The starting design was a nanobody seated against a helical surface of a membrane protein from Enterobacteriaceae. All structures and binding effects described here were model predictions, and experiments might show otherwise.

Target: MVTIVRASDIGKPCSPFMSYASGAVLAEQRGDFQKAAEVWSKALVFAHNAVNRQWAGSRIEFCSNAVHRGWGVPDESETV

Starting nanobody: QVQLQESGGGLVQPGGSLRLSCAASGSLSGISINGWYRQAPGKQRELVAAIISGGVTAYADSVKGRFTISRDNAKNTVYLQMNSLKPEDTAVYYCTALPFGSNVEYWGQGTQVTVSS

Structure prediction before any mutation:
């Protein structure tokens, strides 16, 4: 019996964590940092290990700072 | 080397409110993520709320809009305000602290919340 936590396990399709993480990455790539932060927050809830929790947490912080700094695509409300 | 102690659990009627507290033995400034998990009998443990070092919060869909996590760094305490409680919220609630850059997550001993008529 071997328990392996590797990058390939993180990248597996079908896990709820990776599904949300992939969607959050796509939102980041299009500059929608508010949406990205929201989706990373959903990913965090499904993280099974500390590595995934740290990753999601750091992206939440990055995306939230990006919104605060006015980076990316503005939405209908003012960027704060 | 952070010890966590939960308090504030108890018996409450459906629709009621409780506020859980999680006192940390040390400074929360080195913690990247504080969390609240719950485990009901026969169920897997689930994260219900988290607060990131920068103050951003995350919630499970089952509690969003009803639960609020907050942190008071001056008191080294993390809170979970639970409103509009339902019988399915009955569980042991654990607070957690994940230090920045660490693979070791600290856990409290848990506090029972029971929502029943």
């Amino acid at each position: 019996m071997v328990t392996i936590v590797r990058a390939s396990d993180i990248g597996k399709p079908c896990s709820p964590f990776m599904s949300y993480a992939s969607g959050a990455v796509l939102a980041e790539q299009r500059g929608d940092f508010q949406k990205a932060a929201e989706v990373w927050s959903k990913a965090l809830v499904f993280a099974h290990n500390a590595v995934n929790r740290q990753w999601a947490g750091s992206r939440i912080e990055f995306c939230s700072n990006a919104v605060h700094r006015g980076w990316g695509v503005p939405d209908e409300s003012e960027t704060v | 080397q952070v010890q966590l102690q939960e308090s504030g659990g108890g018996l409450v009627q459906p629709g009621g409110s409780l506020r859980l507290s999680c006192a940390a033995s040390g400074s929360l400034s080195g913690i990247s993520i504080n969390g609240w998990y719950r485990q009901a009998p026969g169920k897997q443990r689930e994260l219900v709320a988290a607060i990131i070092s920068g103050g951003v919060t995350a919630y499970a869909d089952s509690v969003k809009g009803r639960f609020t996590i907050s942190r008071d760094n001056a008191k080294n305490t993390v809170y979970l305000q639970m409103n509009s409680l339902k019988p399915e919220d009955t569980a042991v609630y654990y607070c957690t602290a994940l230090p920045f850059g660490s693979n070791v997550e600290y856990w409290g001993q848990g506090t029972q919340v029971t929502v029943s008529s």

With each chain numbered sequentially, binder Ile33, Tyr37 and Glu105 gathered around target Arg53, while binder Ser32 and the CDR3 backbone hydrogen-bonded to target Gln54. In CDR2, Ile52 and Val56 covered target Ile60, and framework Leu47 lay against target Leu44 and Val45. Each variant was compared with the baseline, the best design up to that point.

I33D + A50W + Y59W changed the isoleucine against target Arg53 and residues grazing target Leu44 and Val45. The predicted outcome for engagement was a large loss. No reliable pose emerged, leaving unclear whether the charge or the bulky tryptophans were responsible.

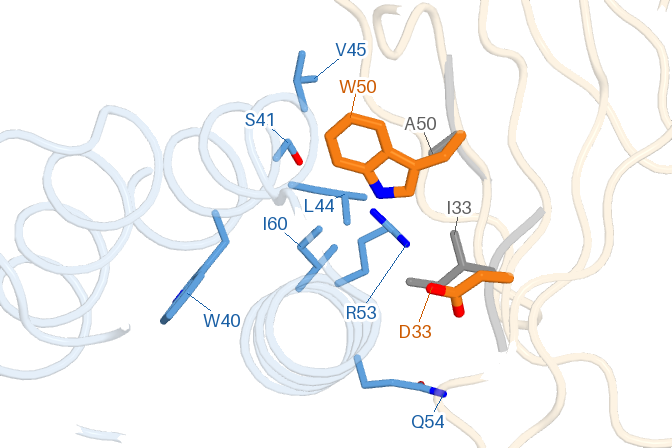
I33D and A50W are overlaid on the baseline pose near target Leu44 and Arg53, with old side chains gray, new ones orange and target residues blue. Dashes in these pictures mark polar contacts in a single prediction; a bond that most other predictions lack is treated as absent in the text.

I33V + I52T shortened the isoleucines resting on target Arg53 and on target Gly57 and Ile60. The computed binding outcome was a gain, and both edits were kept. Val33 made only light contact, but Thr52 retained target Ile60 and hydrogen-bonded to target Glu61, as did the binder's Gly54 backbone. Threonine's methyl and hydroxyl probably suited this boundary between nonpolar and charged surface.

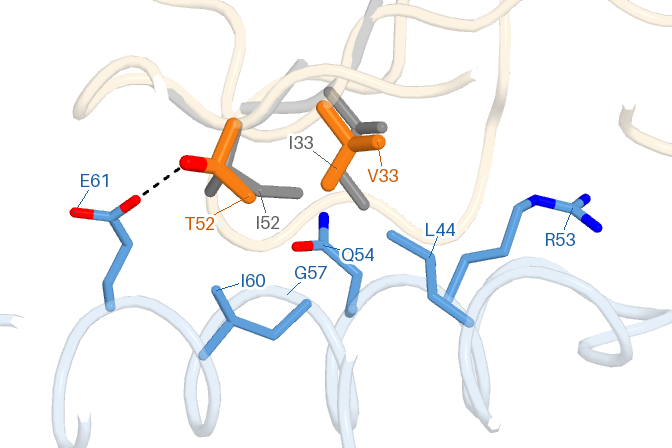
I52T and I33V are shown with target Arg53, Ile60 and Glu61.

G55K + L98T altered a CDR2 glycine skimming target Glu61 and a CDR3 leucine against target Arg53 and Gln54. Grafting them onto the baseline greatly loosened its predicted grip. The binder found no dependable placement, perhaps missing leucine's nonpolar surface or glycine's flexibility.

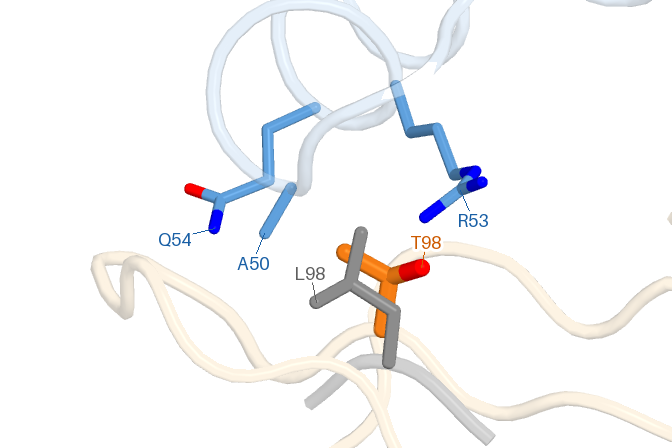
L98T is shown with target Ala50, Arg53 and Gln54.

S32L + G54R + G101N replaced the CDR1 serine bonded to target Gln54, the glycine bonded to target Glu61 and a glycine brushing target Gln54. With these in place, the binder was predicted to bind better, and all were carried forward. Leu32 spread across target Gln54, Gly57, Ser58 and Glu61, while Arg54 kept its backbone bond and reached target Asn65. New hydrogen bonds joined the Asn101 backbone to target Gln54 and binder Ser53 to target Glu61. Broader coverage of the helix likely helped, though no edit was isolated.

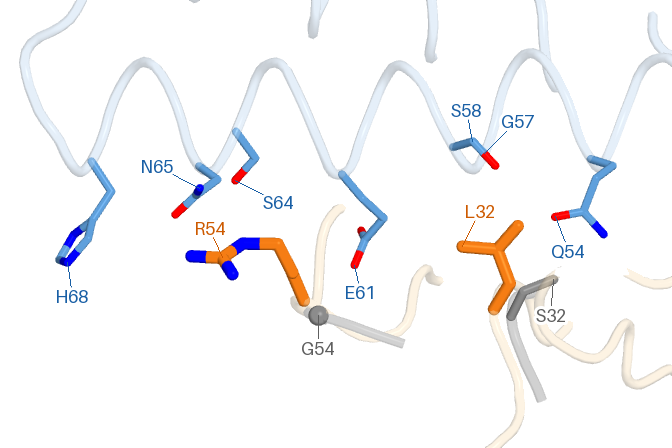
S32L and G54R are shown with target Gln54, Glu61 and Asn65.

S53V + A58Y changed the serine bonded to target Glu61 and the CDR2 alanine against target Ser41. They left the design a much weaker binder in the model. The pose shifted, with Tyr58 on target Val45 and Phe46 and Val53 lacking a steady partner. The ring may not have fitted where alanine had.

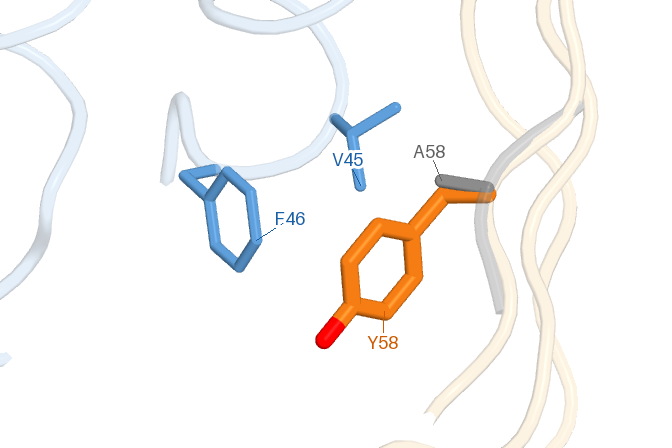
A58Y is shown near target Val45 and Phe46, with the old binder overlaid on the new pose.

L98W + P99N replaced the leucine on target Arg53 and Gln54 and a proline whose backbone bonded to that glutamine. They made predicted binding far worse. No trustworthy pose remained; crowding by tryptophan or a slacker loop could have been the cause.

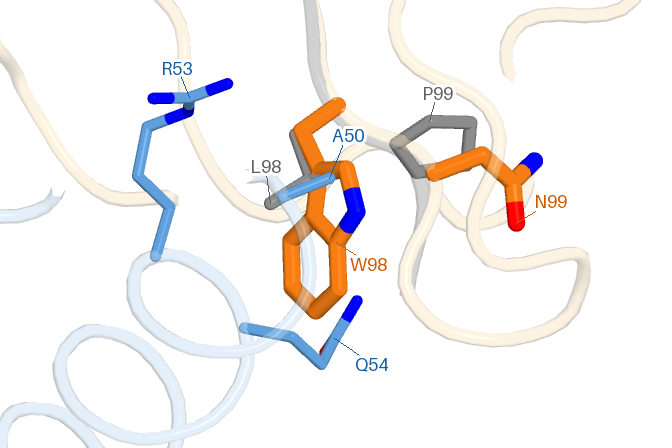
L98W and P99N are overlaid on the baseline pose near target Arg53 and Gln54.

S53T + P99E changed the same proline and the serine bonded to target Glu61. Predicted engagement was about the same. Glu99 kept the backbone bond, which apparently did not require proline. Thr53 lost its hydrogen bond and binder Glu105 its packing against target Arg53, possibly offset by a bond from binder Arg54 to target Ser64.

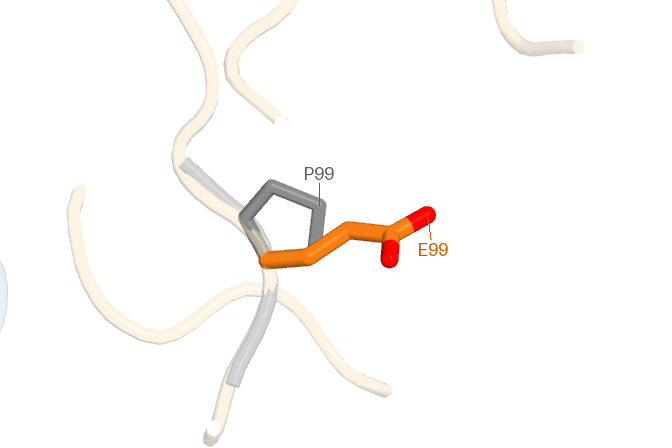
P99E is shown with no target residue close enough to draw.

S53P + L98P substituted prolines for the serine bonded to target Glu61 and the leucine on target Arg53 and Gln54. Against the baseline, the computed outcome was a large loss. Pro53 touched target Glu61 without bonding, Pro98 only grazed target Gln54, and binder Asn101 lost its backbone bond. Proline may have distorted the loops as well as removing contacts.

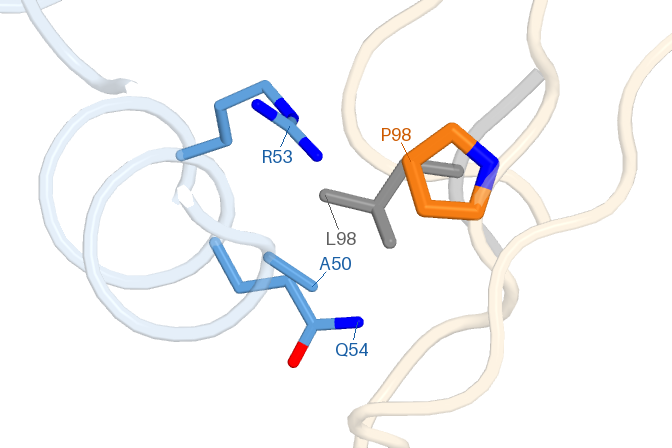
L98P is shown with target Ala50, Arg53 and Gln54.

L32F + A58T enlarged the leucine spanning target Gln54 to Glu61 and the alanine on target Ser41. Adding them loosened the modelled grip sharply. Both kept their partners, but binder Thr52 slipped from target Ile60 and binder Arg54 from target Asn65, suggesting that extra bulk displaced CDR2.

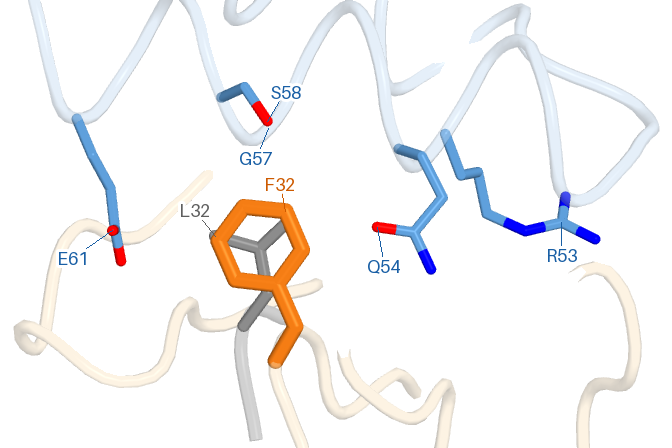
L32F is shown with target Gln54, Gly57, Ser58 and Glu61.

L32F + L98F made both leucines flanking target Gln54 aromatic. With these in place, the binder was expected to bind far worse. It had no convincing pose, perhaps because rigid rings fitted the helix less readily than leucines.

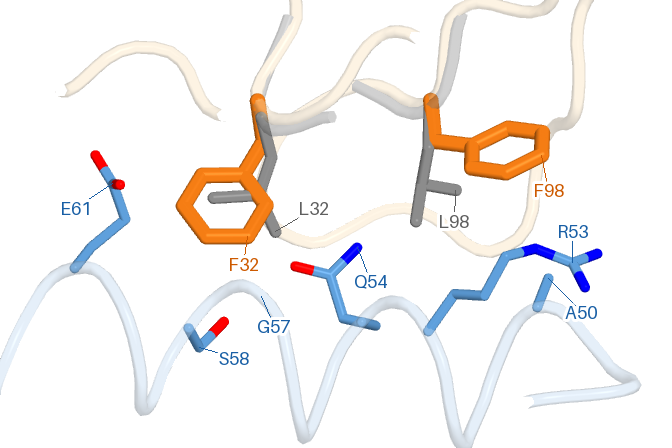
L32F and L98F are overlaid on the baseline pose around target Gln54.

L32Y + L98I exchanged the same leucines beside target Gln54 for a phenolic ring and a beta-branched isomer. They left a far weaker predicted binder. Without a settled pose, no contacts explained this, although side-chain shape may have mattered beyond hydrophobicity.

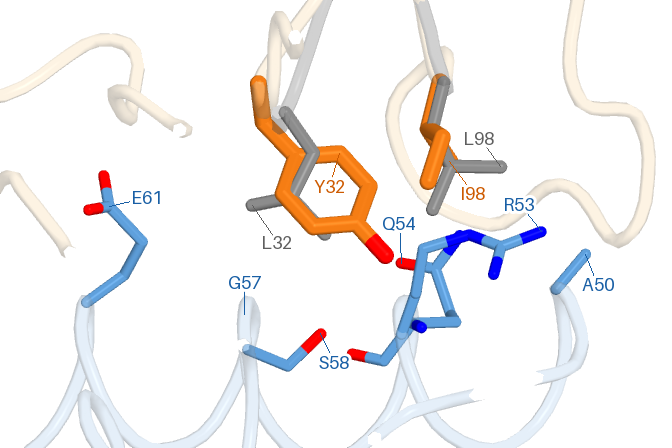
L32Y and L98I are overlaid on the baseline pose near target Arg53, Gln54 and Glu61.

T52M + Y59L replaced the threonine bridging target Ile60 and Glu61 and a tyrosine skimming target Val45. They made computed binding worse. Met52 additionally reached target Leu44 and Gly57 but lost the hydrogen bond, and binder Arg54 left target Asn65. Wider nonpolar contact apparently did not repay those losses.

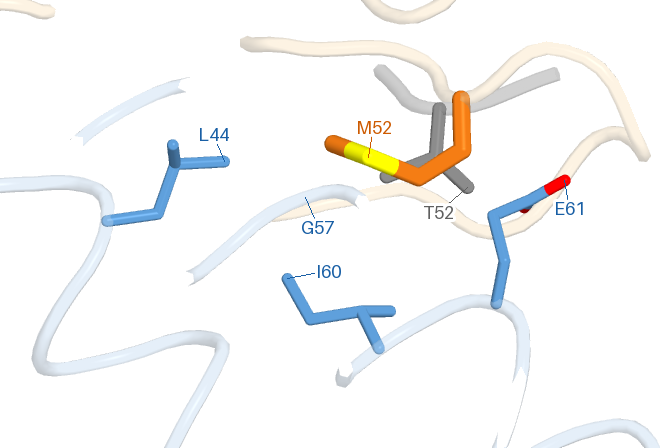
T52M is shown with target Leu44, Gly57, Ile60 and Glu61.

S53Y + L98P + F100T altered the serine bonded to target Glu61, the leucine on target Arg53 and Gln54, and a phenylalanine brushing that glutamine. The predicted outcome was a large loss of engagement. The new residues made only glancing contacts, and binder Glu105 lost its packing against target Arg53, again suggesting that Leu98 helped seat CDR3.

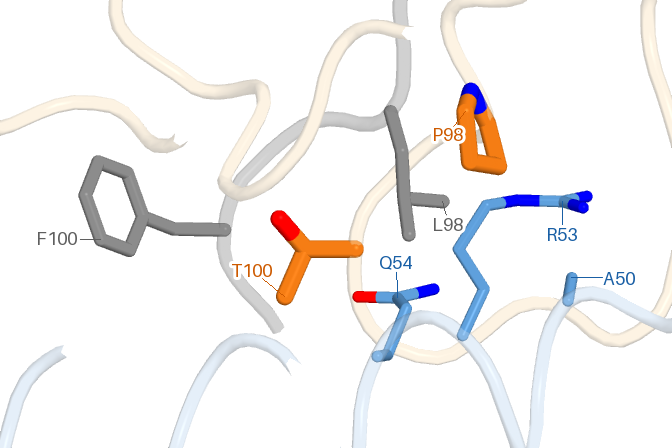
L98P and F100T are shown with target Ala50, Arg53 and Gln54.

T52I + R54L replaced residues that hydrogen-bonded to target Glu61 and touched target Ile60 and Asn65, respectively. The computed binding outcome was a loss. Both replacements lay against the glutamate without bonding, probably covering its charge without compensation.

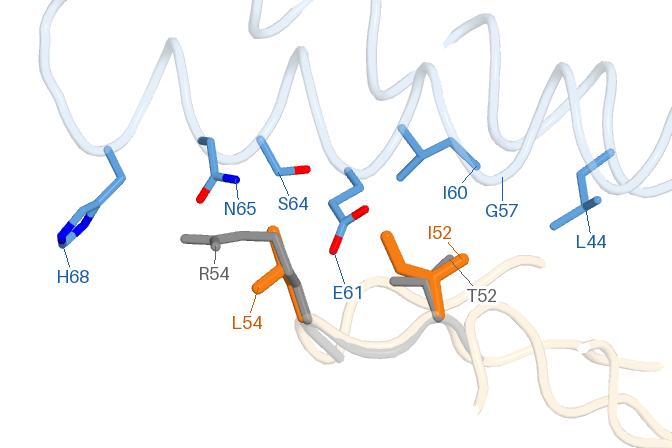
R54L and T52I are shown with target Ile60, Glu61 and Asn65.

F100Y + N101S + S102G changed the phenylalanine near target Gln54 and neighbors whose backbones bonded to that glutamine. Grafting them on loosened the predicted grip. Gly102 kept its bond, Ser101 did not, and Tyr100 stayed peripheral. A more flexible CDR3 may have contributed.

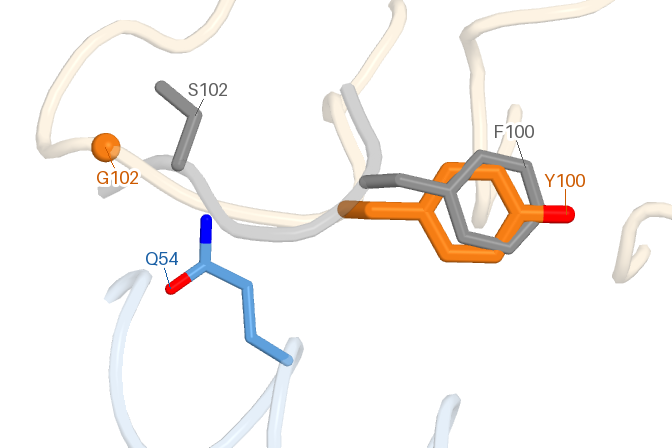
S102G and F100Y are shown with target Gln54.

V33I + S53A changed a valine grazing target Leu44, Arg53 and Gly57 and the serine bonded to target Glu61. With these in place, the binder was predicted to bind better, and both were kept. The restored Ile33 pressed against the residues valine had only grazed. Ala53 gave up its bond, while binder Arg54 gained one to target Ser64. Fuller packing and the new bond plausibly outweighed the lost hydroxyl.

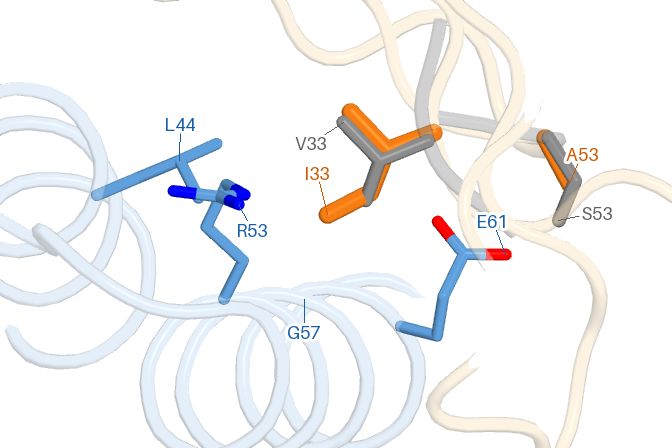
V33I and S53A are shown with target Leu44, Arg53, Gly57 and Glu61.

This variant was the best overall, carrying S32L + I52T + S53A + G54R + G101N, and was predicted to bind far better than the start.

Final nanobody: QVQLQESGGGLVQPGGSLRLSCAASGSLSGILINGWYRQAPGKQRELVAAITARGVTAYADSVKGRFTISRDNAKNTVYLQMNSLKPEDTAVYYCTALPFNSNVEYWGQGTQVTVSS

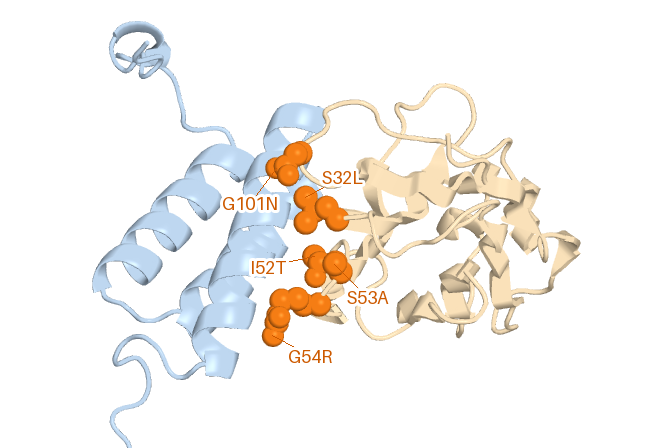
The final complex is shown with the target pale blue, the binder pale orange and side chains differing from the start as orange spheres.

The predictions favored a binder with closely fitted aliphatic side chains: Leu32, Ile33 and Leu98 along the target helix, Leu47 on target Leu44 and Val45, Val56 on target Ile60, and small Ala58 at target Ser41. They also favored polar partners, namely binder Tyr37 and a Glu105 salt bridge for target Arg53, the CDR3 backbone for target Gln54, and binder Thr52 and Arg54 for the patch around target Glu61. The binder's Pro99 ring and Ser53 hydroxyl appeared dispensable. Aromatics at binder position 32, larger residues at 58, nonpolar replacements for Thr52 or Arg54, and every tested substitute for Leu98 were disfavored, though always in the company of other edits.